Side-chain swaps in an antibody Fv against YbcJ

The target was the ribosome-associated protein YbcJ from Providencia.

Target sequence: MDIFRLEGHPHIELCDLLKIEGWAESGAMAKAMIAEGLVQVDGVIETRKRCKIAAGKVVSMGDQKIKVQD

Starting Fv, numbered sequentially along each chain: VH: QVQLQESGPGLVKPSETLSLTCTVSGYSSEENELSNWIRQPFGKGLEWMGYINYKDFTVFNPSLKNRVTISRDTSKNQFSLKLSSVTAADTAVYYCARLNLITHVEYWGQGTTVTVSS VL: DIQMTQSPSSLSASVGDRVTITCRASQDVDGDLNWYQQKPGKAPKLLIYYADSLASGVPSRFSGSGSGTDYTFTISSLQPEDIATYFCQQDYLIPETFGGGTKLEIK

Backbone model:
Amino acid sequence: MDIFRLEGHPHIELCDLLKIEGWAESGAMAKAMIAEGLVQVDGVIETRKRCKIAAGKVVSMGDQKIKVQD
Amino acid sequence: QVQLQESGPGLVKPSETLSLTCTVSGYSSEENELSNWIRQPFGKGLEWMGYINYKDFTVFNPSLKNRVTISRDTSKNQFSLKLSSVTAADTAVYYCARLNLITHVEYWGQGTTVTVSS
Amino acid sequence: DIQMTQSPSSLSASVGDRVTITCRASQDVDGDLNWYQQKPGKAPKLLIYYADSLASGVPSRFSGSGSGTDYTFTISSLQPEDIATYFCQQDYLIPETFGGGTKLEIK
């Protein structure tokens, strides 16, 4: 499972995580995927486009997974 | 401090490939950043050319009609731009930039002028 | 492509004046709207991100507001060092696009 490191920051917004990971090409694509229920946080669908993701969470979309860590 | 510096030929002949390298010095957290190329024709607005992420995923401006390639060399802390089949319309100042998606801090190079002329 | 229309294209103001620049997007950009300052011969500098968030180290006289398609950039009290061209930029859709700029001069 891939790891995303916050490097001392408290969180990343969910739409920005999708963009930095290359799961979405644009902010619009990331926000649409989240709003449509394609993205899960710890196995639960998350529809808040700018949800703050802290260390310890697992974000998934289809077969793609990434664990957010410090 | 993080610093970015563009390098490459300032003069390129029409139909050839423009090639630029951005060298990043100082600490930069590549995993949190997108590496961008932006250009500015003289007396005109800014045009975003594309970006590359830390996994080599690339996104390009469709208006460049697949003439653009962006790549990374992590061993040298560099990322590069190639623009093929250049014309006089590609004459511009070219900037590299790293945009941190967590902190929203941006680091920009000073810009390098590329002239396309015979 | 999202067209970004800035108004005015240029303006002249006195030190201490309140300056307002507007940016209209051809479609909703959901607050993914940034403001940049560019001085002659220099790279752009980010001032405002997400429509209204002040970038690190940017003086508090700079501010932004707006939503949807209509965004506003304000300098509350113009200083001599604020002579520059100001650009809005959207990073909502590909390609990211910039406004045509507003050239600000001091009287």

All structures and outcomes here were predicted by computer, and none was checked by experiment.

The heavy I102F variant was predicted to be a weaker binder than the starting design, which remained the template. In CDR-H3, isoleucine had rested against target F4, H9 and I12. Phenylalanine kept these and reached target L6, while light Y92 lost touch with target G27. The rigid ring may have been an awkward fit despite its wider reach.

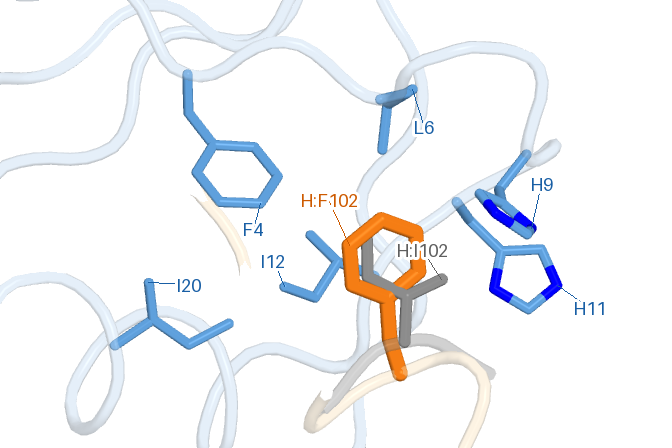
Heavy I102F beside target F4, L6, H9 and I12, with the old side chain gray, the new one orange and the target's residues blue. The close-ups each come from a single predicted structure, whose polar contacts are dashed; the text follows the consensus of the predictions, so the two can differ.

When heavy V59N was introduced into the template, predicted binding weakened. This CDR-H2 valine had leaned on target E25, and asparagine added a hydrogen bond to that residue's backbone. However, heavy F57 lost its contact with target E25, light Y92 with G27, and light I94 with S26. The new bond apparently did not repay the disturbed packing.

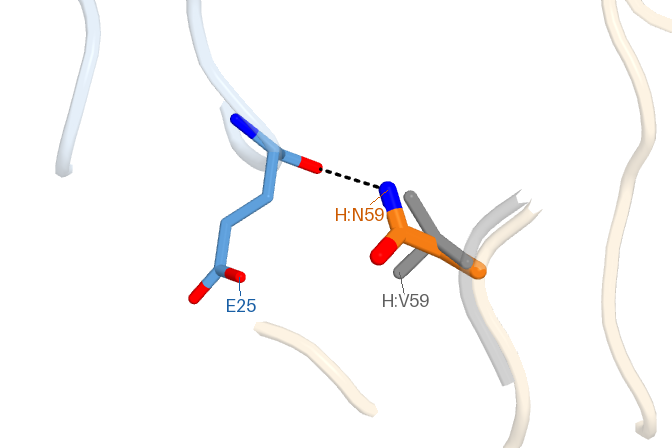
Heavy V59N beside target E25.

Light Y92E registered as probably neutral for predicted affinity and was not kept. The CDR-L3 tyrosine had covered target G27 and A28, making backbone hydrogen bonds to both. Glutamate held A28, released G27 and formed a salt bridge with target K31. Light D30 lost its backbone bond to K31, and heavy L34 left target I20. The favorable charge may have offset these losses.

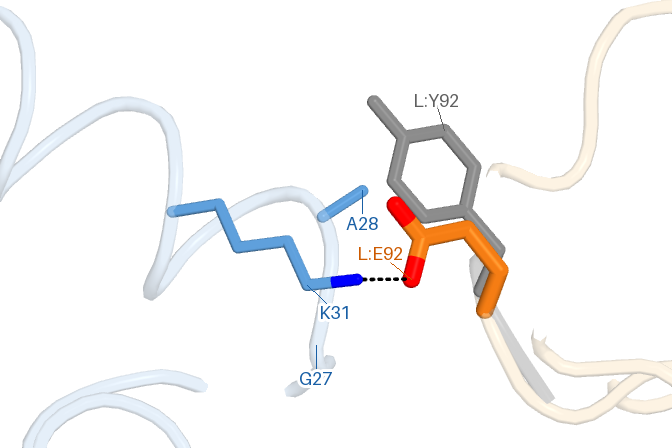
Light Y92E beside target G27, A28 and K31.

With heavy V59W, the modelled interaction was undermined. Tryptophan touched target E25 as valine had, but the same neighboring contacts disappeared as with asparagine, and gains elsewhere, including a bond from heavy E31 to the target R5 backbone, did not compensate. Since a polar and a bulky replacement both fared worse, valine's compact, branched shape probably suited this spot.

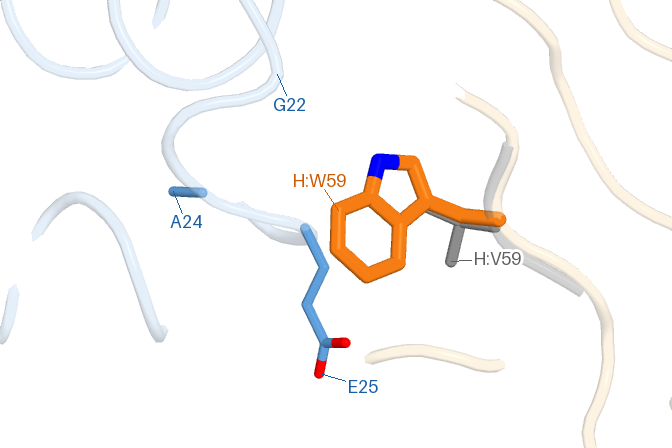
Heavy V59W beside target G22, A24 and E25.

As for heavy L34I, the binder was expected to bind about as well as before. The CDR-H1 leucine had lain against target K19 and I20, whereas isoleucine only grazed K19, and heavy L101 lost its K19 contact. This packing seemed to contribute little. The template stayed unchanged.

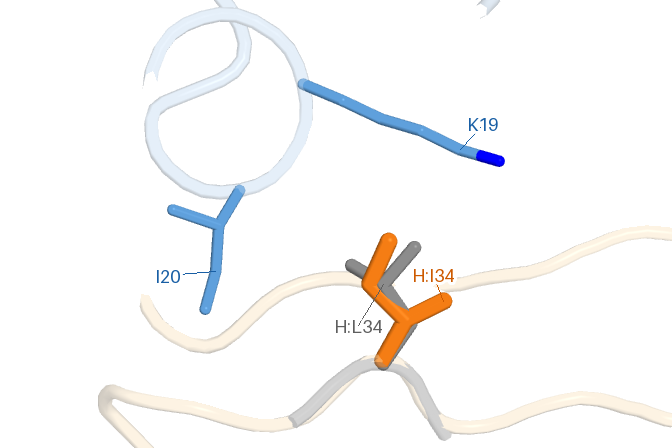
Heavy L34I beside target K19 and I20.

The heavy L101F variant was much like the template in predicted binding and was set aside. Leucine in CDR-H3 had met target K19 and I20. Phenylalanine also reached target D16, while light Y92 slipped off target G27. There appeared to be room for a ring against this helix, but no net reward.

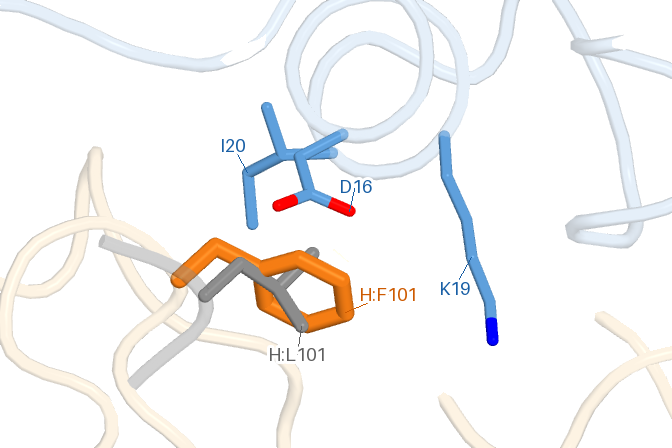
Heavy L101F beside target D16, K19 and I20.

Introducing heavy T103Q left computed binding essentially unchanged, so threonine stayed. Both residues touched target H9 from CDR-H3, and the longer glutamine added a hydrogen bond to it, while heavy L34 lost target I20. Such a bond often gains little, because both partners must give up bonds to water.

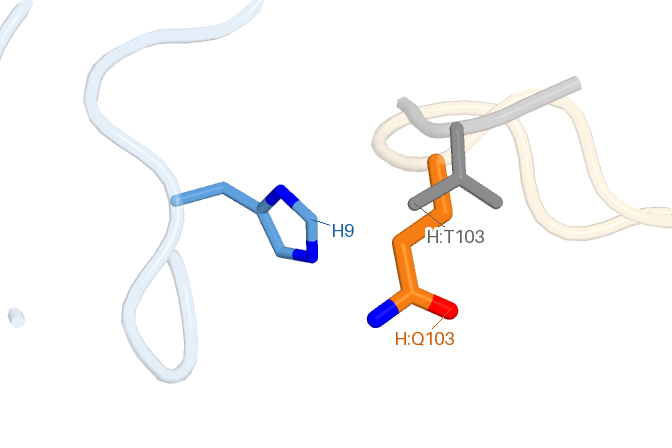
Heavy T103Q beside target H9.

Light Y50F came out as likely making no difference to predicted affinity. The CDR-L2 tyrosine had hydrogen-bonded to target D16 and rested against target R50. Phenylalanine, lacking the hydroxyl, kept only the R50 contact, which suggested that the bond was dispensable. The swap was not adopted.

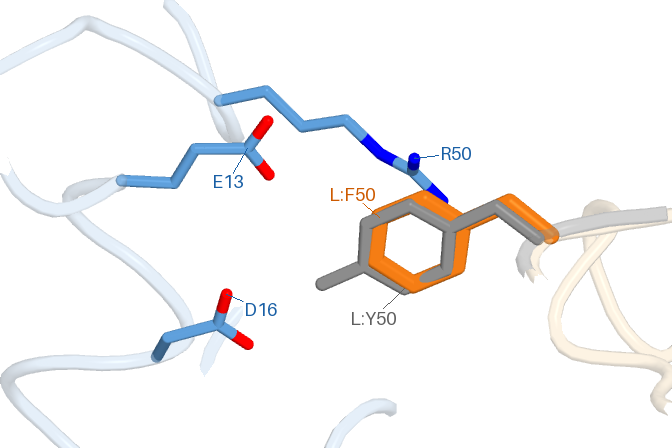
Light Y50F beside target E13, D16 and R50.

Under light Y50S, the modelled interaction was undisturbed, and the template again stood. The short serine kept neither the bond to target D16 nor the contact with target R50, and found no lasting partner. Thus the ring, too, seemed unnecessary.

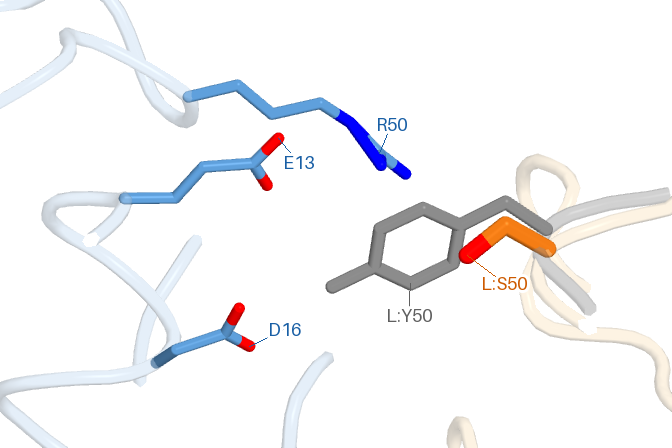
Light Y50S beside target E13, D16 and R50.

With heavy N53T, the binder ended up with about the same predicted binding, and asparagine was retained. In CDR-H2 it had hydrogen-bonded to the backbone of target I20. Threonine nestled against I20 instead, as did heavy Y54, while heavy L34, heavy L101 and the salt bridge from light E96 all let go of target K19. The new packing may have balanced those losses.

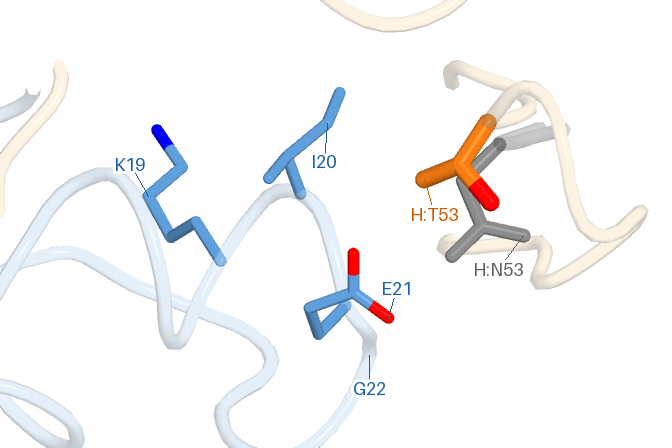
Heavy N53T beside target K19, I20, E21 and G22.

The heavy Y27K variant was predicted to bind no differently from the template and was passed over. The CDR-H1 tyrosine had hydrogen-bonded to target E7. Lysine could in principle have paired with that glutamate, but made no persistent contact with the target. Opposite charges nearby did not guarantee a salt bridge.

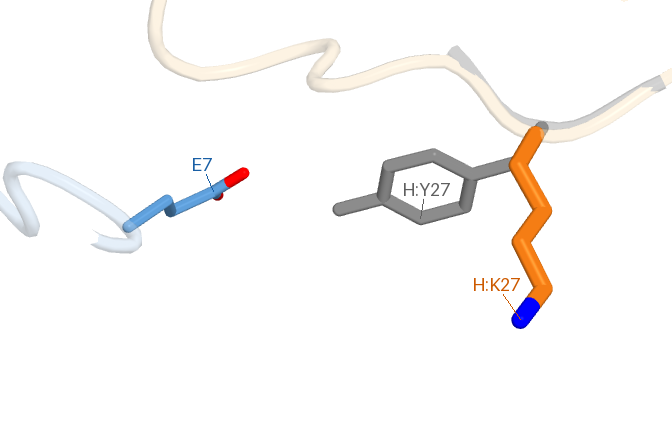
Heavy Y27K beside target E7.

When heavy I102E was placed in the template, predicted binding fell. Glutamate kept isoleucine's contacts with target H9 and I12 and exchanged F4 for L6, while heavy N32 picked up F4. The likely cost was a carboxylate partly shielded from water among largely nonpolar side chains.

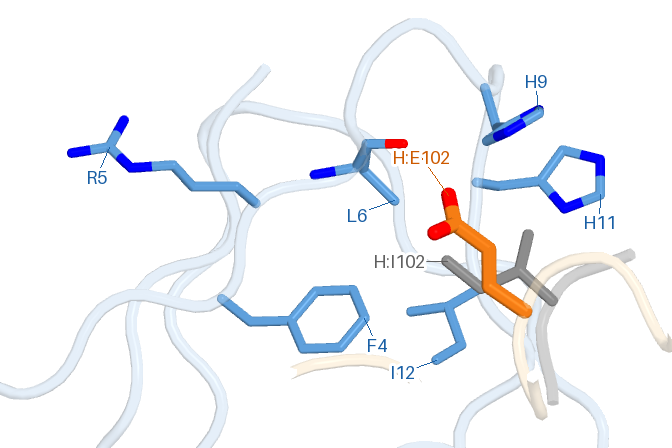
Heavy I102E beside target F4, L6, H9 and I12.

Heavy I102L signalled a possible gain in predicted affinity and became the new template. Leucine also traded target F4 for L6 while keeping H9 and I12. Heavy N32 again met F4, and heavy L34 lost target I20. Leucine and glutamate touched the same residues with opposite outcomes, so chemistry probably mattered more than the list of partners. Leucine was nonpolar like isoleucine but branched farther out, and it was slimmer than phenylalanine.

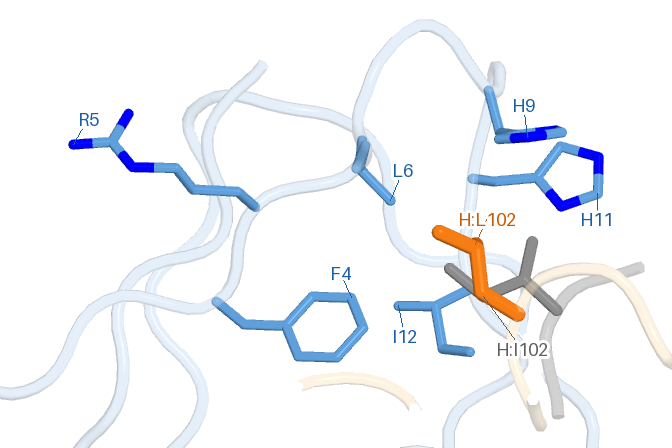
Heavy I102L beside target F4, L6, H9 and I12.

Heavy N53G severely undermined the modelled interaction relative to this new template. Glycine lost the bond to the target I20 backbone and offered no steady contact in return. Heavy Y54 lost its hydrogen bond to target E21, and heavy L34 and Y51 no longer rested on target K19, although heavy F57 gained I20 and E21. Threonine had been tolerated without the backbone bond, so the damage more likely came from an empty space or a floppier CDR-H2.

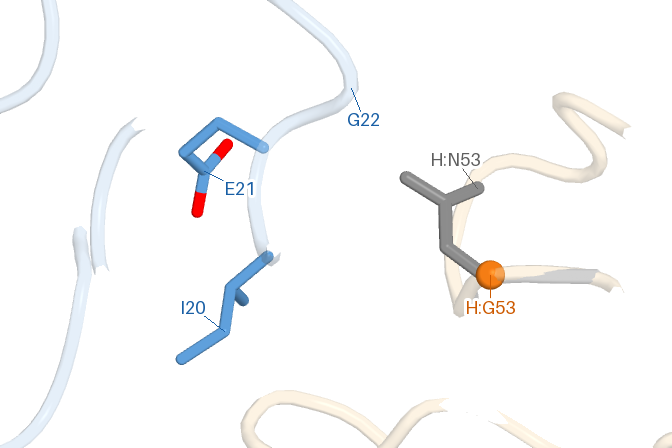
Heavy N53G beside target I20, E21 and G22.

As for heavy N32Q, the binder was predicted to bind better, and the swap joined heavy I102L in the template. The CDR-H1 asparagine had touched target F4 and hydrogen-bonded to E7. Glutamine, one methylene longer, lay along target F4 and R5 and bonded to the R5 backbone instead, while heavy L102 also reached F4. The backbone of a strand may have been a steadier partner than a glutamate in a loop.

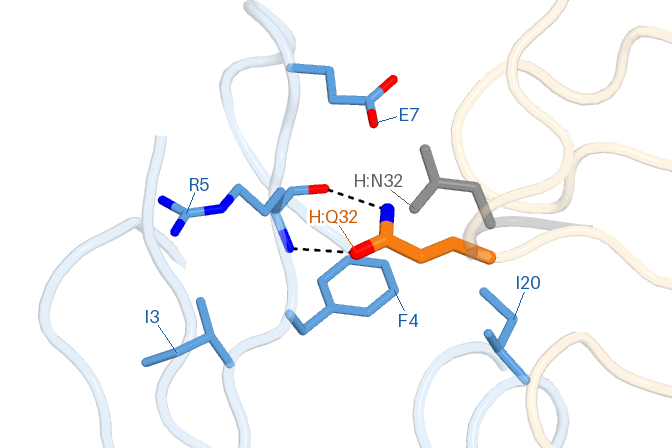
Heavy N32Q beside target F4, R5 and E7.

The heavy Q32L variant was a far weaker predicted binder than the updated template, so glutamine stayed. Leucine still touched target F4 but lost R5, having no side-chain group able to bond to its backbone, and heavy L102 lost F4. This supported the idea that the position needed a polar tip as well as nonpolar contact.

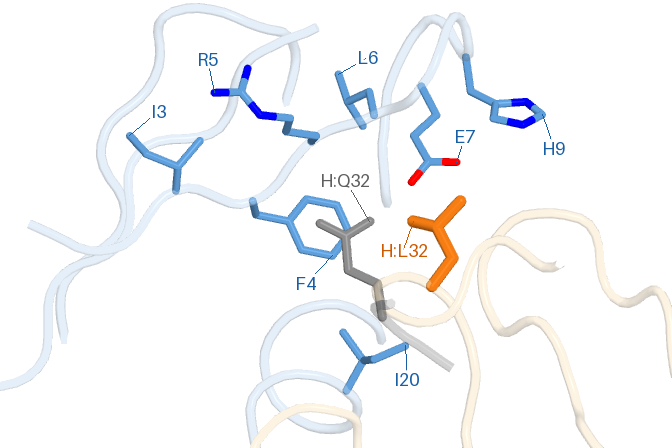
Heavy Q32L beside target F4 and R5.

When light Y92K was introduced, predicted binding dropped sharply, and the swap was discarded. Lysine kept tyrosine's contact and backbone bond with target A28 but lost G27, and light D30 lost its backbone bond to target K31. Glutamate had suffered similar losses in the earlier template without a net penalty. The difference was plausibly charge, since glutamate could pair with K31 whereas lysine would repel it.

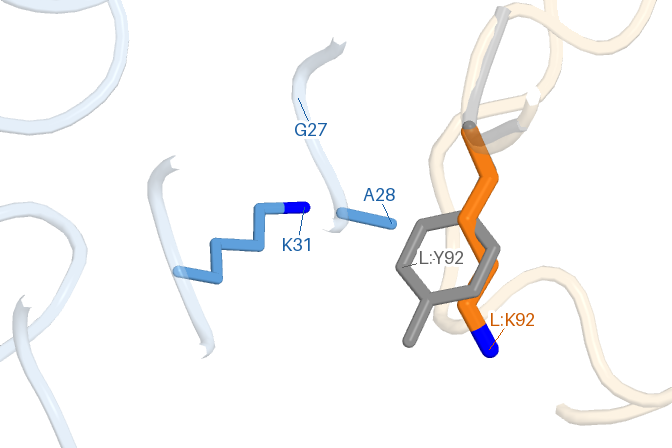
Light Y92K beside target G27, A28 and K31.

The best design overall carried heavy N32Q/I102L. It was predicted to bind better than the start, and its interface was modelled with confidence.

Final sequence: VH: QVQLQESGPGLVKPSETLSLTCTVSGYSSEEQELSNWIRQPFGKGLEWMGYINYKDFTVFNPSLKNRVTISRDTSKNQFSLKLSSVTAADTAVYYCARLNLLTHVEYWGQGTTVTVSS VL: DIQMTQSPSSLSASVGDRVTITCRASQDVDGDLNWYQQKPGKAPKLLIYYADSLASGVPSRFSGSGSGTDYTFTISSLQPEDIATYFCQQDYLIPETFGGGTKLEIK

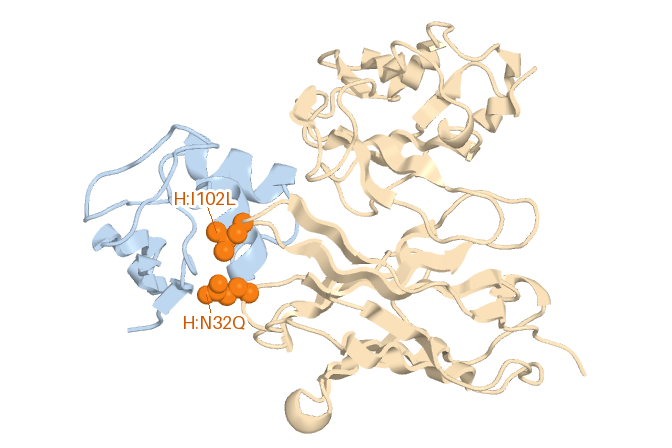
The whole final complex, with the target pale blue, the binder pale orange and the side chains that differ from the start as orange spheres.

Against this target, the predictions favored a medium-sized aliphatic residue at heavy 102, facing target F4, L6, H9 and I12. Leucine did best, while a ring or a negative charge did worse. At heavy 32 they favored glutamine, able to reach the target R5 backbone, and strongly disfavored leucine. They also favored asparagine or threonine over glycine at heavy 53 beside target I20, valine over asparagine or tryptophan at heavy 59 beside target E25, and tyrosine or glutamate over lysine at light 92 near target A28 and K31.

Heavy 27, 34, 101 and 103 and light 50 tolerated the swaps tried, without predicted gain. The final model also held salt bridges from heavy K55 to target D2 and E21, light D30 and D32 to target K31, and light E96 to target K19, but those binder positions were never varied, so their importance remained untested.